# Tuning a nanobody against a Streblomastix strix SH3 domain-containing protein

The target is an SH3 domain-containing protein from Streblomastix strix, possibly just one domain of it: MSISSEYFEAIADYRGVKGDANYIAVMKGDVVRLIKKDKEWLTVQKDGDIGKVPKGILIQKENKISSEDIIGYN

The starting binder is a 118-residue nanobody (VHH): EVQLVESGGGLVQPGGSLTLSCAASGFTVSTFAFAWYRQAPGKKRELVAAILGGDIKVYMDSVKGRFTISRDNAKNSVYLQMNSLRAEDTAVYYCARSSPGYYGKSSWGQGTLVTVSS

This is the structural model for those sequences.
């Protein structure tokens, strides 16, 4: 499957699951790149981390998102 | 201690092939998501391919059909097979393991240089 150009913003903190790298942490306001959609989860990329975040704390970024606004840009 | 060691980079002509390896120690690769990133001079690091739990594989559009990510649990290693190489694939390639929680840190290898040039 292909890496998406879709981006989401976290509207709440999620700490992941300690000891399980399939789940990653995000903080409110983080912008993440969509990798894969599942029923309850999005797999997203944030810097060097790729893993699941609950779908319910992510809202899709629409319009005007550019590569310069991506988390970990620099 | 957790270590990732990339190898397999080198100089190849356009259309050539290389296999990159990422040897892991200090943990078992079967339980983690892994990714290959690349960084060309003057550019930001970009995600090339990832292998998730359940061996689900994801690729950037420009490499799909040319690159294959895989893991070998018996060798505790992750691989990137690169075929039909192009000049724009020239970069330092990094293997990364996702952090294991809120306070954990992603693990990265040292990088291996791939140069695609006539």

Numbering runs sequentially along each chain and follows no antibody scheme. The site is mostly loops and strands. The target's N-terminus (M1 to I3) and strand residues I35, K36 and T43 meet the nanobody's CDR2 and nearby framework. The target loop from R15 to A25 faces mainly CDR1 and CDR3, while target D47 to I50 sits against CDR3 and the framework.

All structures and outcomes here come from a structural model, so treat them as plausible predictions that no experiment has checked. Each candidate is built on, and compared with, the best design so far, called the parent.

## 1. S99G

Binder S99, in CDR3, hydrogen-bonds to target D49 through its backbone and its side chain. Changing it to glycine is predicted to be harmless but no improvement, so the parent stays.

G99 keeps the backbone bond, and binder Y102 picks up packing against target K18. The serine hydroxyl looks dispensable.

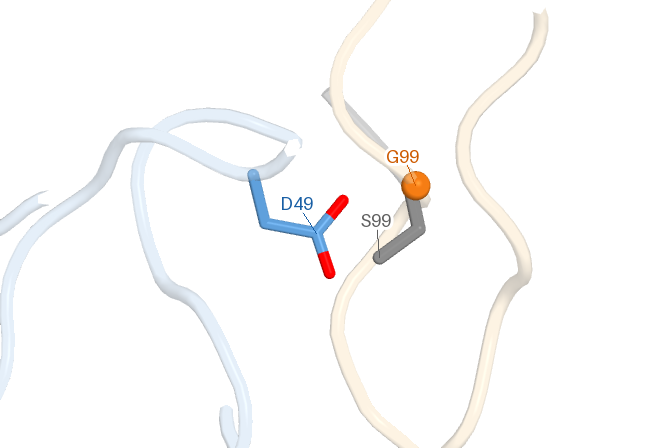
S99G beside target D49, with the old side chain gray, the new one orange and target residues blue. The close-ups each come from a single predicted structure, whose polar contacts are dashed; the text counts only contacts that most of the models share.

## 2. Y59L + Y102I

These binder tyrosines make backbone-to-backbone hydrogen bonds: Y59 in CDR2 with target M1 and I3, and Y102 in CDR3 with target R15. Y102 also packs against R15 and A25. The candidate ranks level with the parent and is not kept.

L59 only grazes M1, while I102 holds on to R15 but loses A25. Elsewhere, binder M60 now packs against target I3, and binder Y103 against target V17 and K18, which may offset the losses.

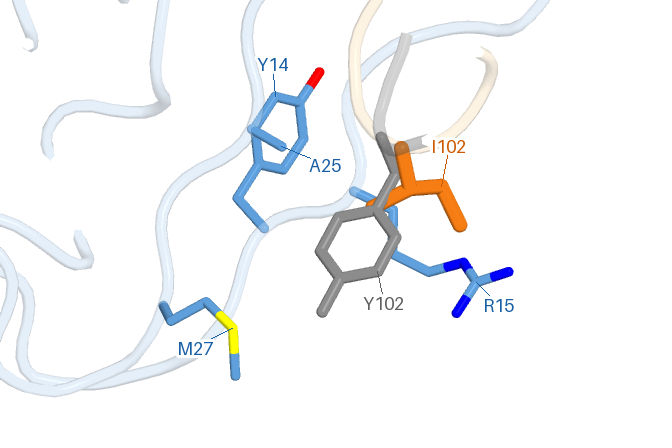
Y102I with target Y14, R15, A25 and M27.

## 3. S99R + P100T

In CDR3, S99 bonds to target D49, and P100 lightly brushes target V17, G19 and A21. Replacing both leaves the ranking essentially unchanged, and the parent stands.

R99 retains the backbone bond to D49, T100 just reaches target D20, and binder Y102 stops packing against target R15. No salt bridge appears between R99 and D49: putting opposite charges near each other does not ensure that they pair.

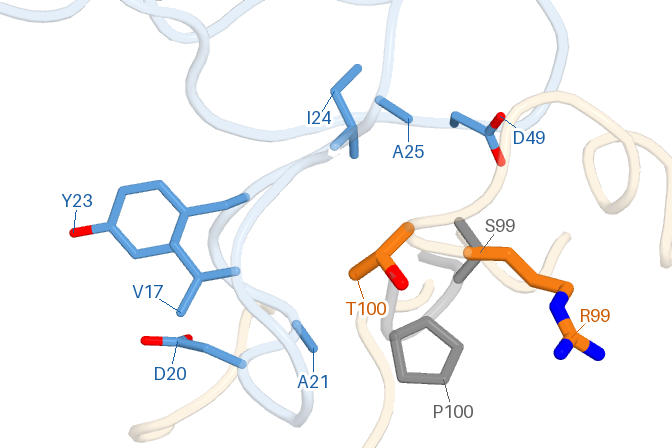
S99R + P100T with target V17, D20, A21, Y23, I24, A25 and D49.

## 4. P100T

Here threonine alone replaces binder P100, which skims target V17, G19 and A21. The predicted effect is neutral, and the change is not carried forward.

T100 has no consistent target contact, and binder L52 loses its packing against target T43. The proline's rigid ring does not seem necessary for this CDR3 conformation.

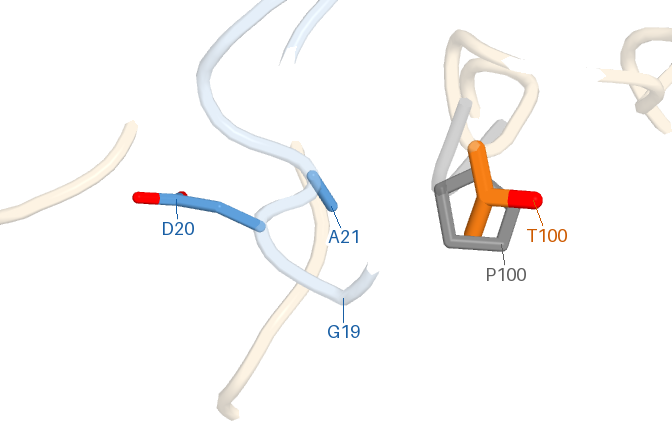
P100T near target G19, D20 and A21.

## 5. P100S

The same binder proline, at the edge of target V17, G19 and A21, becomes serine. This candidate ranks about the same as the parent, which stays.

S100 makes glancing contact with target V17 through A21 and with Y23. A small polar residue apparently fits beside this loop without engaging it firmly.

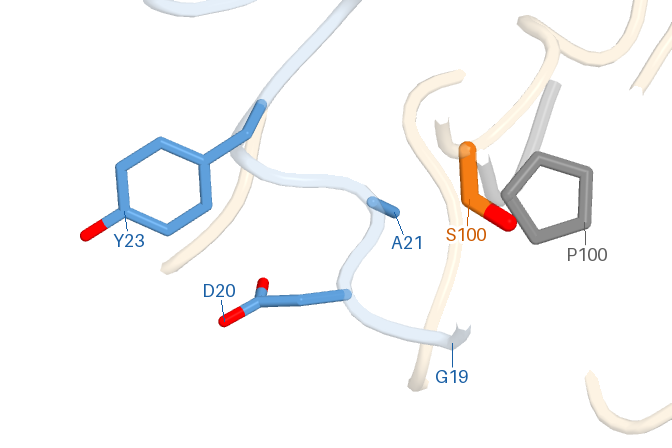
P100S near target G19, D20, A21 and Y23.

## 6. S99L

Leucine replaces binder S99, the hydrogen-bonding partner of target D49. The change is predicted to be harmful and is dropped.

The model cannot place this binder reliably, so there are no new contacts to read. Neither hydroxyl loss nor size alone explains the result, since glycine is tolerated, as is arginine alongside P100T. Perhaps a branched, greasy side chain sits poorly beside the aspartate, where a flexible, charged one can adapt.

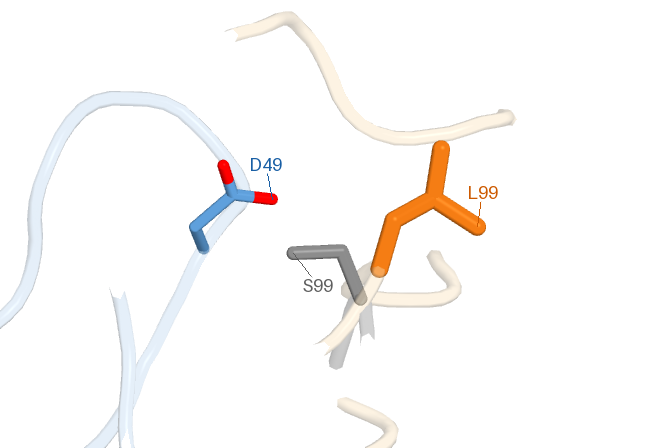
S99L beside target D49.

## 7. Y103D

Binder Y103, in CDR3, has only a faint contact with target R15. Aspartate here ranks neither better nor worse, so the tyrosine remains.

D103 finds no lasting partner, despite the positive charges on target R15 and K18. The position is probably too peripheral for the added charge to matter.

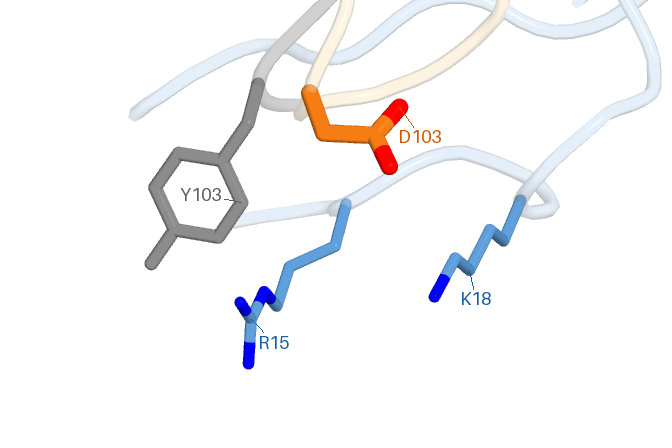
Y103D with target R15 and K18.

## 8. R97N + G101A

Both binder residues lie in CDR3, where R97 grazes target G48 and G101 grazes target R15. Together the changes rank worse, and neither is kept.

No dependable binding arrangement emerges. With so little direct contact to lose, the cost may lie in the shape of CDR3: arginine could support the loop's base, and glycine could permit a tight turn. This candidate cannot separate the two.

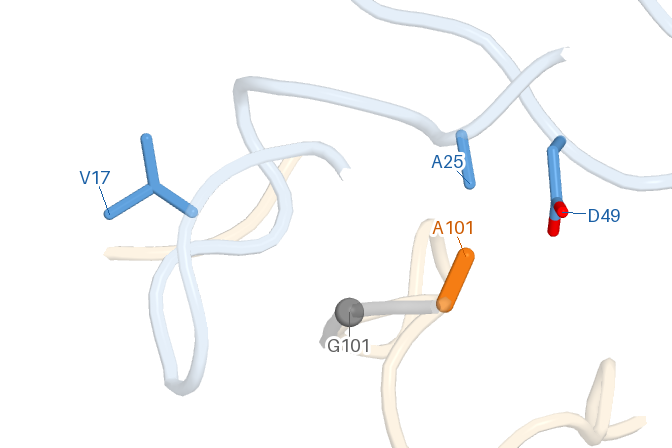
G101A, laid onto the parent's pose, with target V17, A25 and D49.

## 9. Y59F

Binder Y59 pairs its backbone with target M1 and I3, and phenylalanine removes only its hydroxyl. The change is predicted to be harmless, with no gain to displace the parent.

F59 makes the same backbone hydrogen bonds, suggesting that the hydroxyl contributes little.

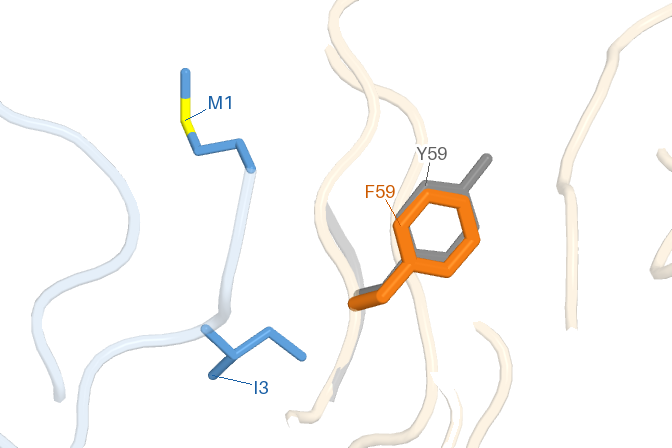
Y59F beside target M1 and I3.

## 10. P100W

Tryptophan takes the place of binder P100, which lightly touches target V17, G19 and A21. The candidate ranks worse and is set aside.

Its placement on the target is uncertain. Since proline, serine and threonine all fit, a reasonable inference is that the indole ring is too bulky for the space beside the target loop.

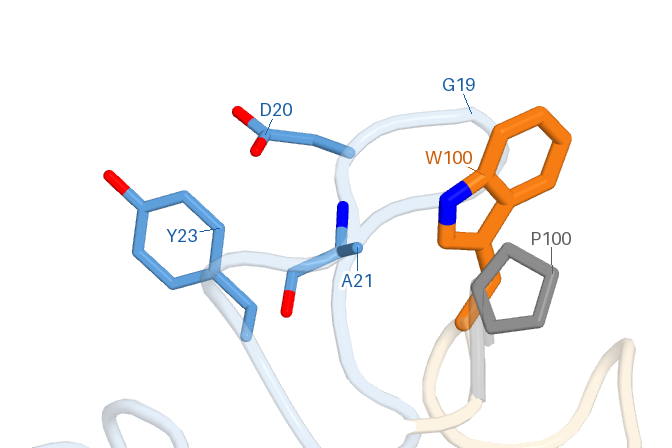
P100W near target G19, D20, A21 and Y23.

## 11. G101P

Binder G101, in marginal contact with target R15, becomes proline. The prediction is that this is harmful, so glycine stays.

The model settles on no trustworthy complex. Proline restricts backbone angles and removes an amide hydrogen, so CDR3 may need glycine's freedom here. That would also fit R97N + G101A, although it does not show that alanine is responsible there.

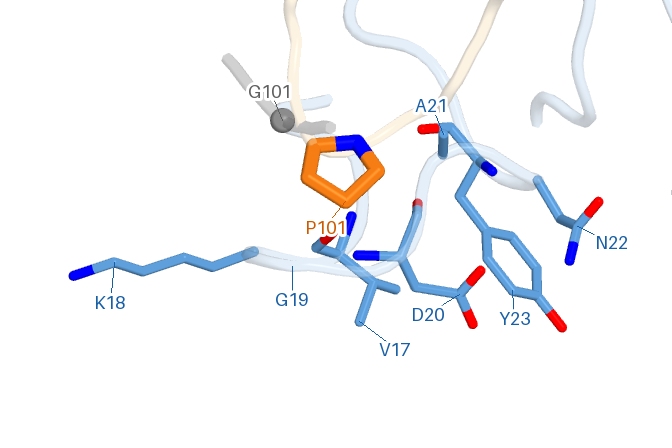
G101P, laid onto the parent's pose, with target V17 through Y23.

## 12. G53I

Binder G53, in CDR2, only just reaches target N22. With isoleucine in its place, the candidate ranks better and becomes the parent.

I53 packs against target A21 and N22. It likely fills space that glycine leaves empty, adding nonpolar contact around A21, which binder F32 also touches.

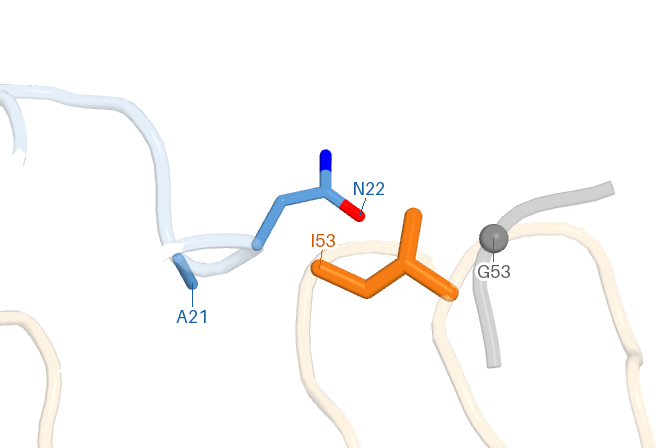
G53I beside target A21 and N22.

## 13. Y59N + R97N

Asparagine replaces binder Y59, the backbone partner of target M1 and I3, and binder R97, which brushes target G48. This candidate ranks far worse, leaving the G53I parent in place.

There is no reliable complex to inspect. R97N is shared with candidate 8, which makes it a suspect, but neither candidate isolates it. Trading the ring at 59 for a short polar side chain could also contribute.

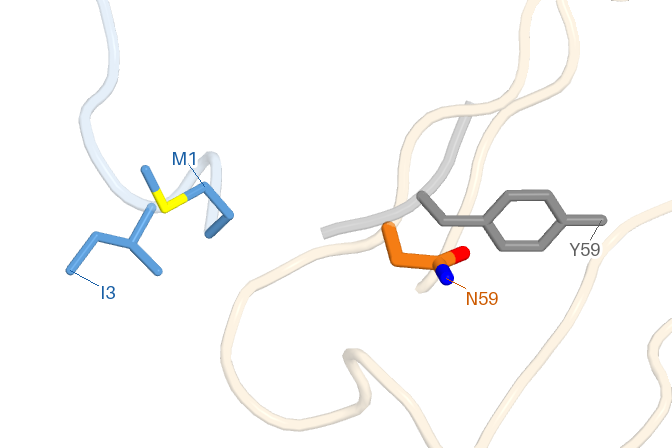
Y59N beside target M1 and I3.

## 14. I56D + S106P

In the current parent, CDR2 residue I56 sits loosely against target M1 and K36, and CDR3 residue S106 packs against target G48. The pair of changes is predicted to be helpful, and both join G53I in the parent.

D56 forms a salt bridge with K36 and packs against M1. P106 covers target G48 and D49, and binder Y37 gains a hydrogen bond to target Q45. Charge pairing and a snug, rigid proline are both plausible contributors, but neither change can be credited alone.

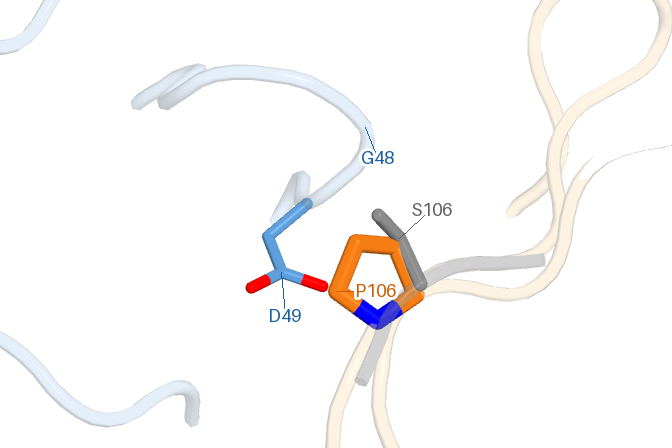
S106P beside target G48 and D49.

## 15. V58Y

Binder V58, in CDR2, rests against target M1, I3 and I35. Tyrosine here ranks better and is carried forward.

Y58 keeps M1 and I35, gives up I3 and reaches target K36, while binder D56 stops packing against M1. The broad ring probably covers this patch more fully than valine, since even lysine offers a nonpolar stem to lie against.

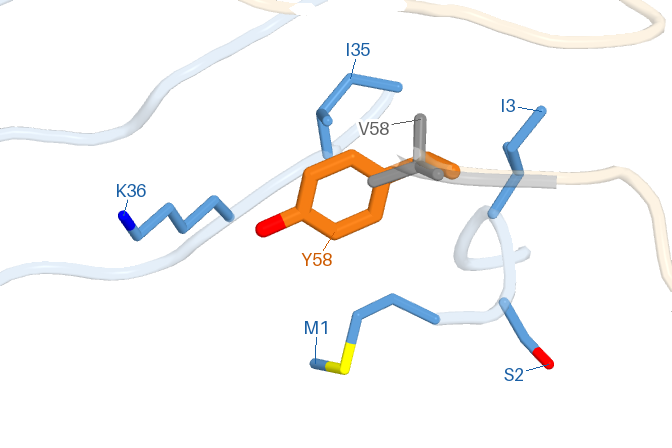
V58Y with target M1, S2, I3, I35 and K36.

## 16. P106E

Binder P106, which lies against target G48 and D49, becomes glutamate. The change is predicted to be very harmful, and proline is retained.

E106 makes no stable target contact. Binder S98 also loses its packing against D49 and its hydrogen bond to the backbone of target I50. New contacts, from binder P100 to target G19 and A21 and from binder K105 to G48, evidently do not compensate. Serine and proline are both small and uncharged, whereas a longer, acidic side chain near target D47 and D49 may be repelled and shift CDR3.

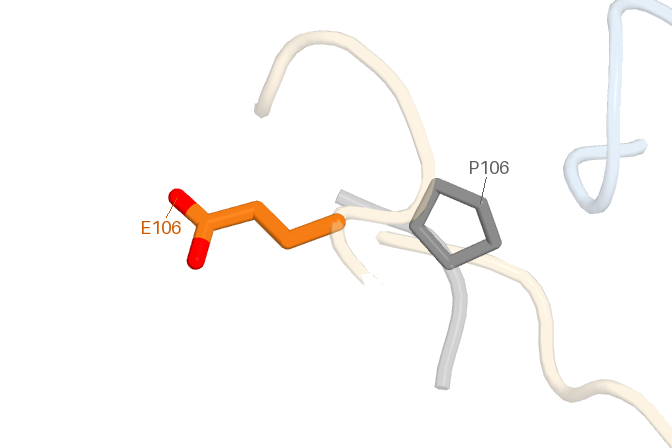
P106E, with the parent laid onto the new pose and no target residue near enough to draw.

## 17. Y59Q

Glutamine replaces binder Y59, whose backbone bonds to target M1 and I3. The candidate ranks worse, so the parent holds.

Q59 preserves those bonds, and packing even appears between binder A33 and target I50, and between binder M60 and target R33. The contacts therefore do not explain the result. Phenylalanine and leucine (the latter with Y102I) are tolerated in an earlier parent, which hints that the position prefers a large, mostly nonpolar side chain.

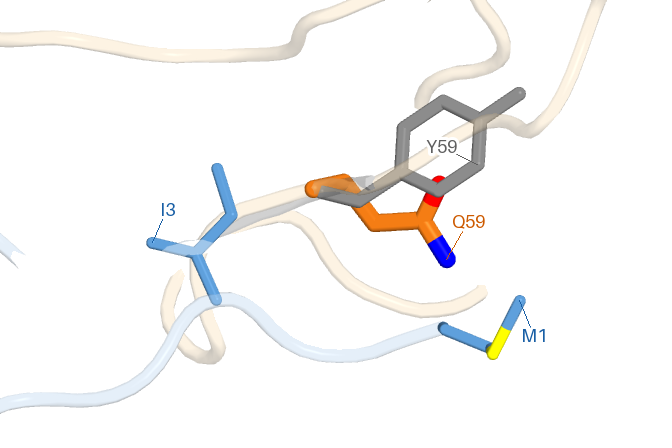
Y59Q beside target M1 and I3.

## The final design and what this target wants

The best design is G53I + I56D + V58Y + S106P: EVQLVESGGGLVQPGGSLTLSCAASGFTVSTFAFAWYRQAPGKKRELVAAILIGDDKYYMDSVKGRFTISRDNAKNSVYLQMNSLRAEDTAVYYCARSSPGYYGKPSWGQGTLVTVSS

It ranks far better than the start, although its predicted interface is only moderately confident.

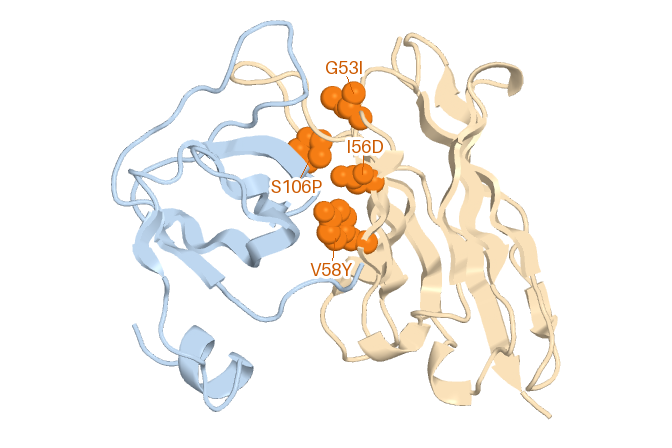
The whole final complex, with the target pale blue, the binder pale orange and the side chains that differ from the start as orange spheres.

In CDR2, the predictions favor side chains that make fuller use of nearby target surface: isoleucine at 53 against target A21 and N22, and tyrosine at 58 across target M1, I35 and K36. Aspartate at 56, paired with K36, is favored in combination with proline at 106. Binder 59 holds the target's N-terminus through its backbone, helped by framework residues D61 and K64. It does best as an aromatic or hydrophobic residue, and polar amides are best avoided there.

Around target D47 to I50, the modelled interface rests on hydrogen bonds from binder Y37, S98 and S99 and on packing from P106 and W108. The predictions favor a compact, uncharged residue at 106 and strongly disfavor glutamate. Binder 99 can do without its hydroxyl but fares poorly as leucine.

Along the target loop from R15 to A25, binder F32 and Y102 supply contacts, and the tip of CDR3 tolerates several changes without gaining from them. The predictions favor keeping binder 100 small and 101 as glycine and, less certainly, leaving R97 alone. Avoid tryptophan at 100 and proline at 101: even residues that hardly touch the target can be costly to change.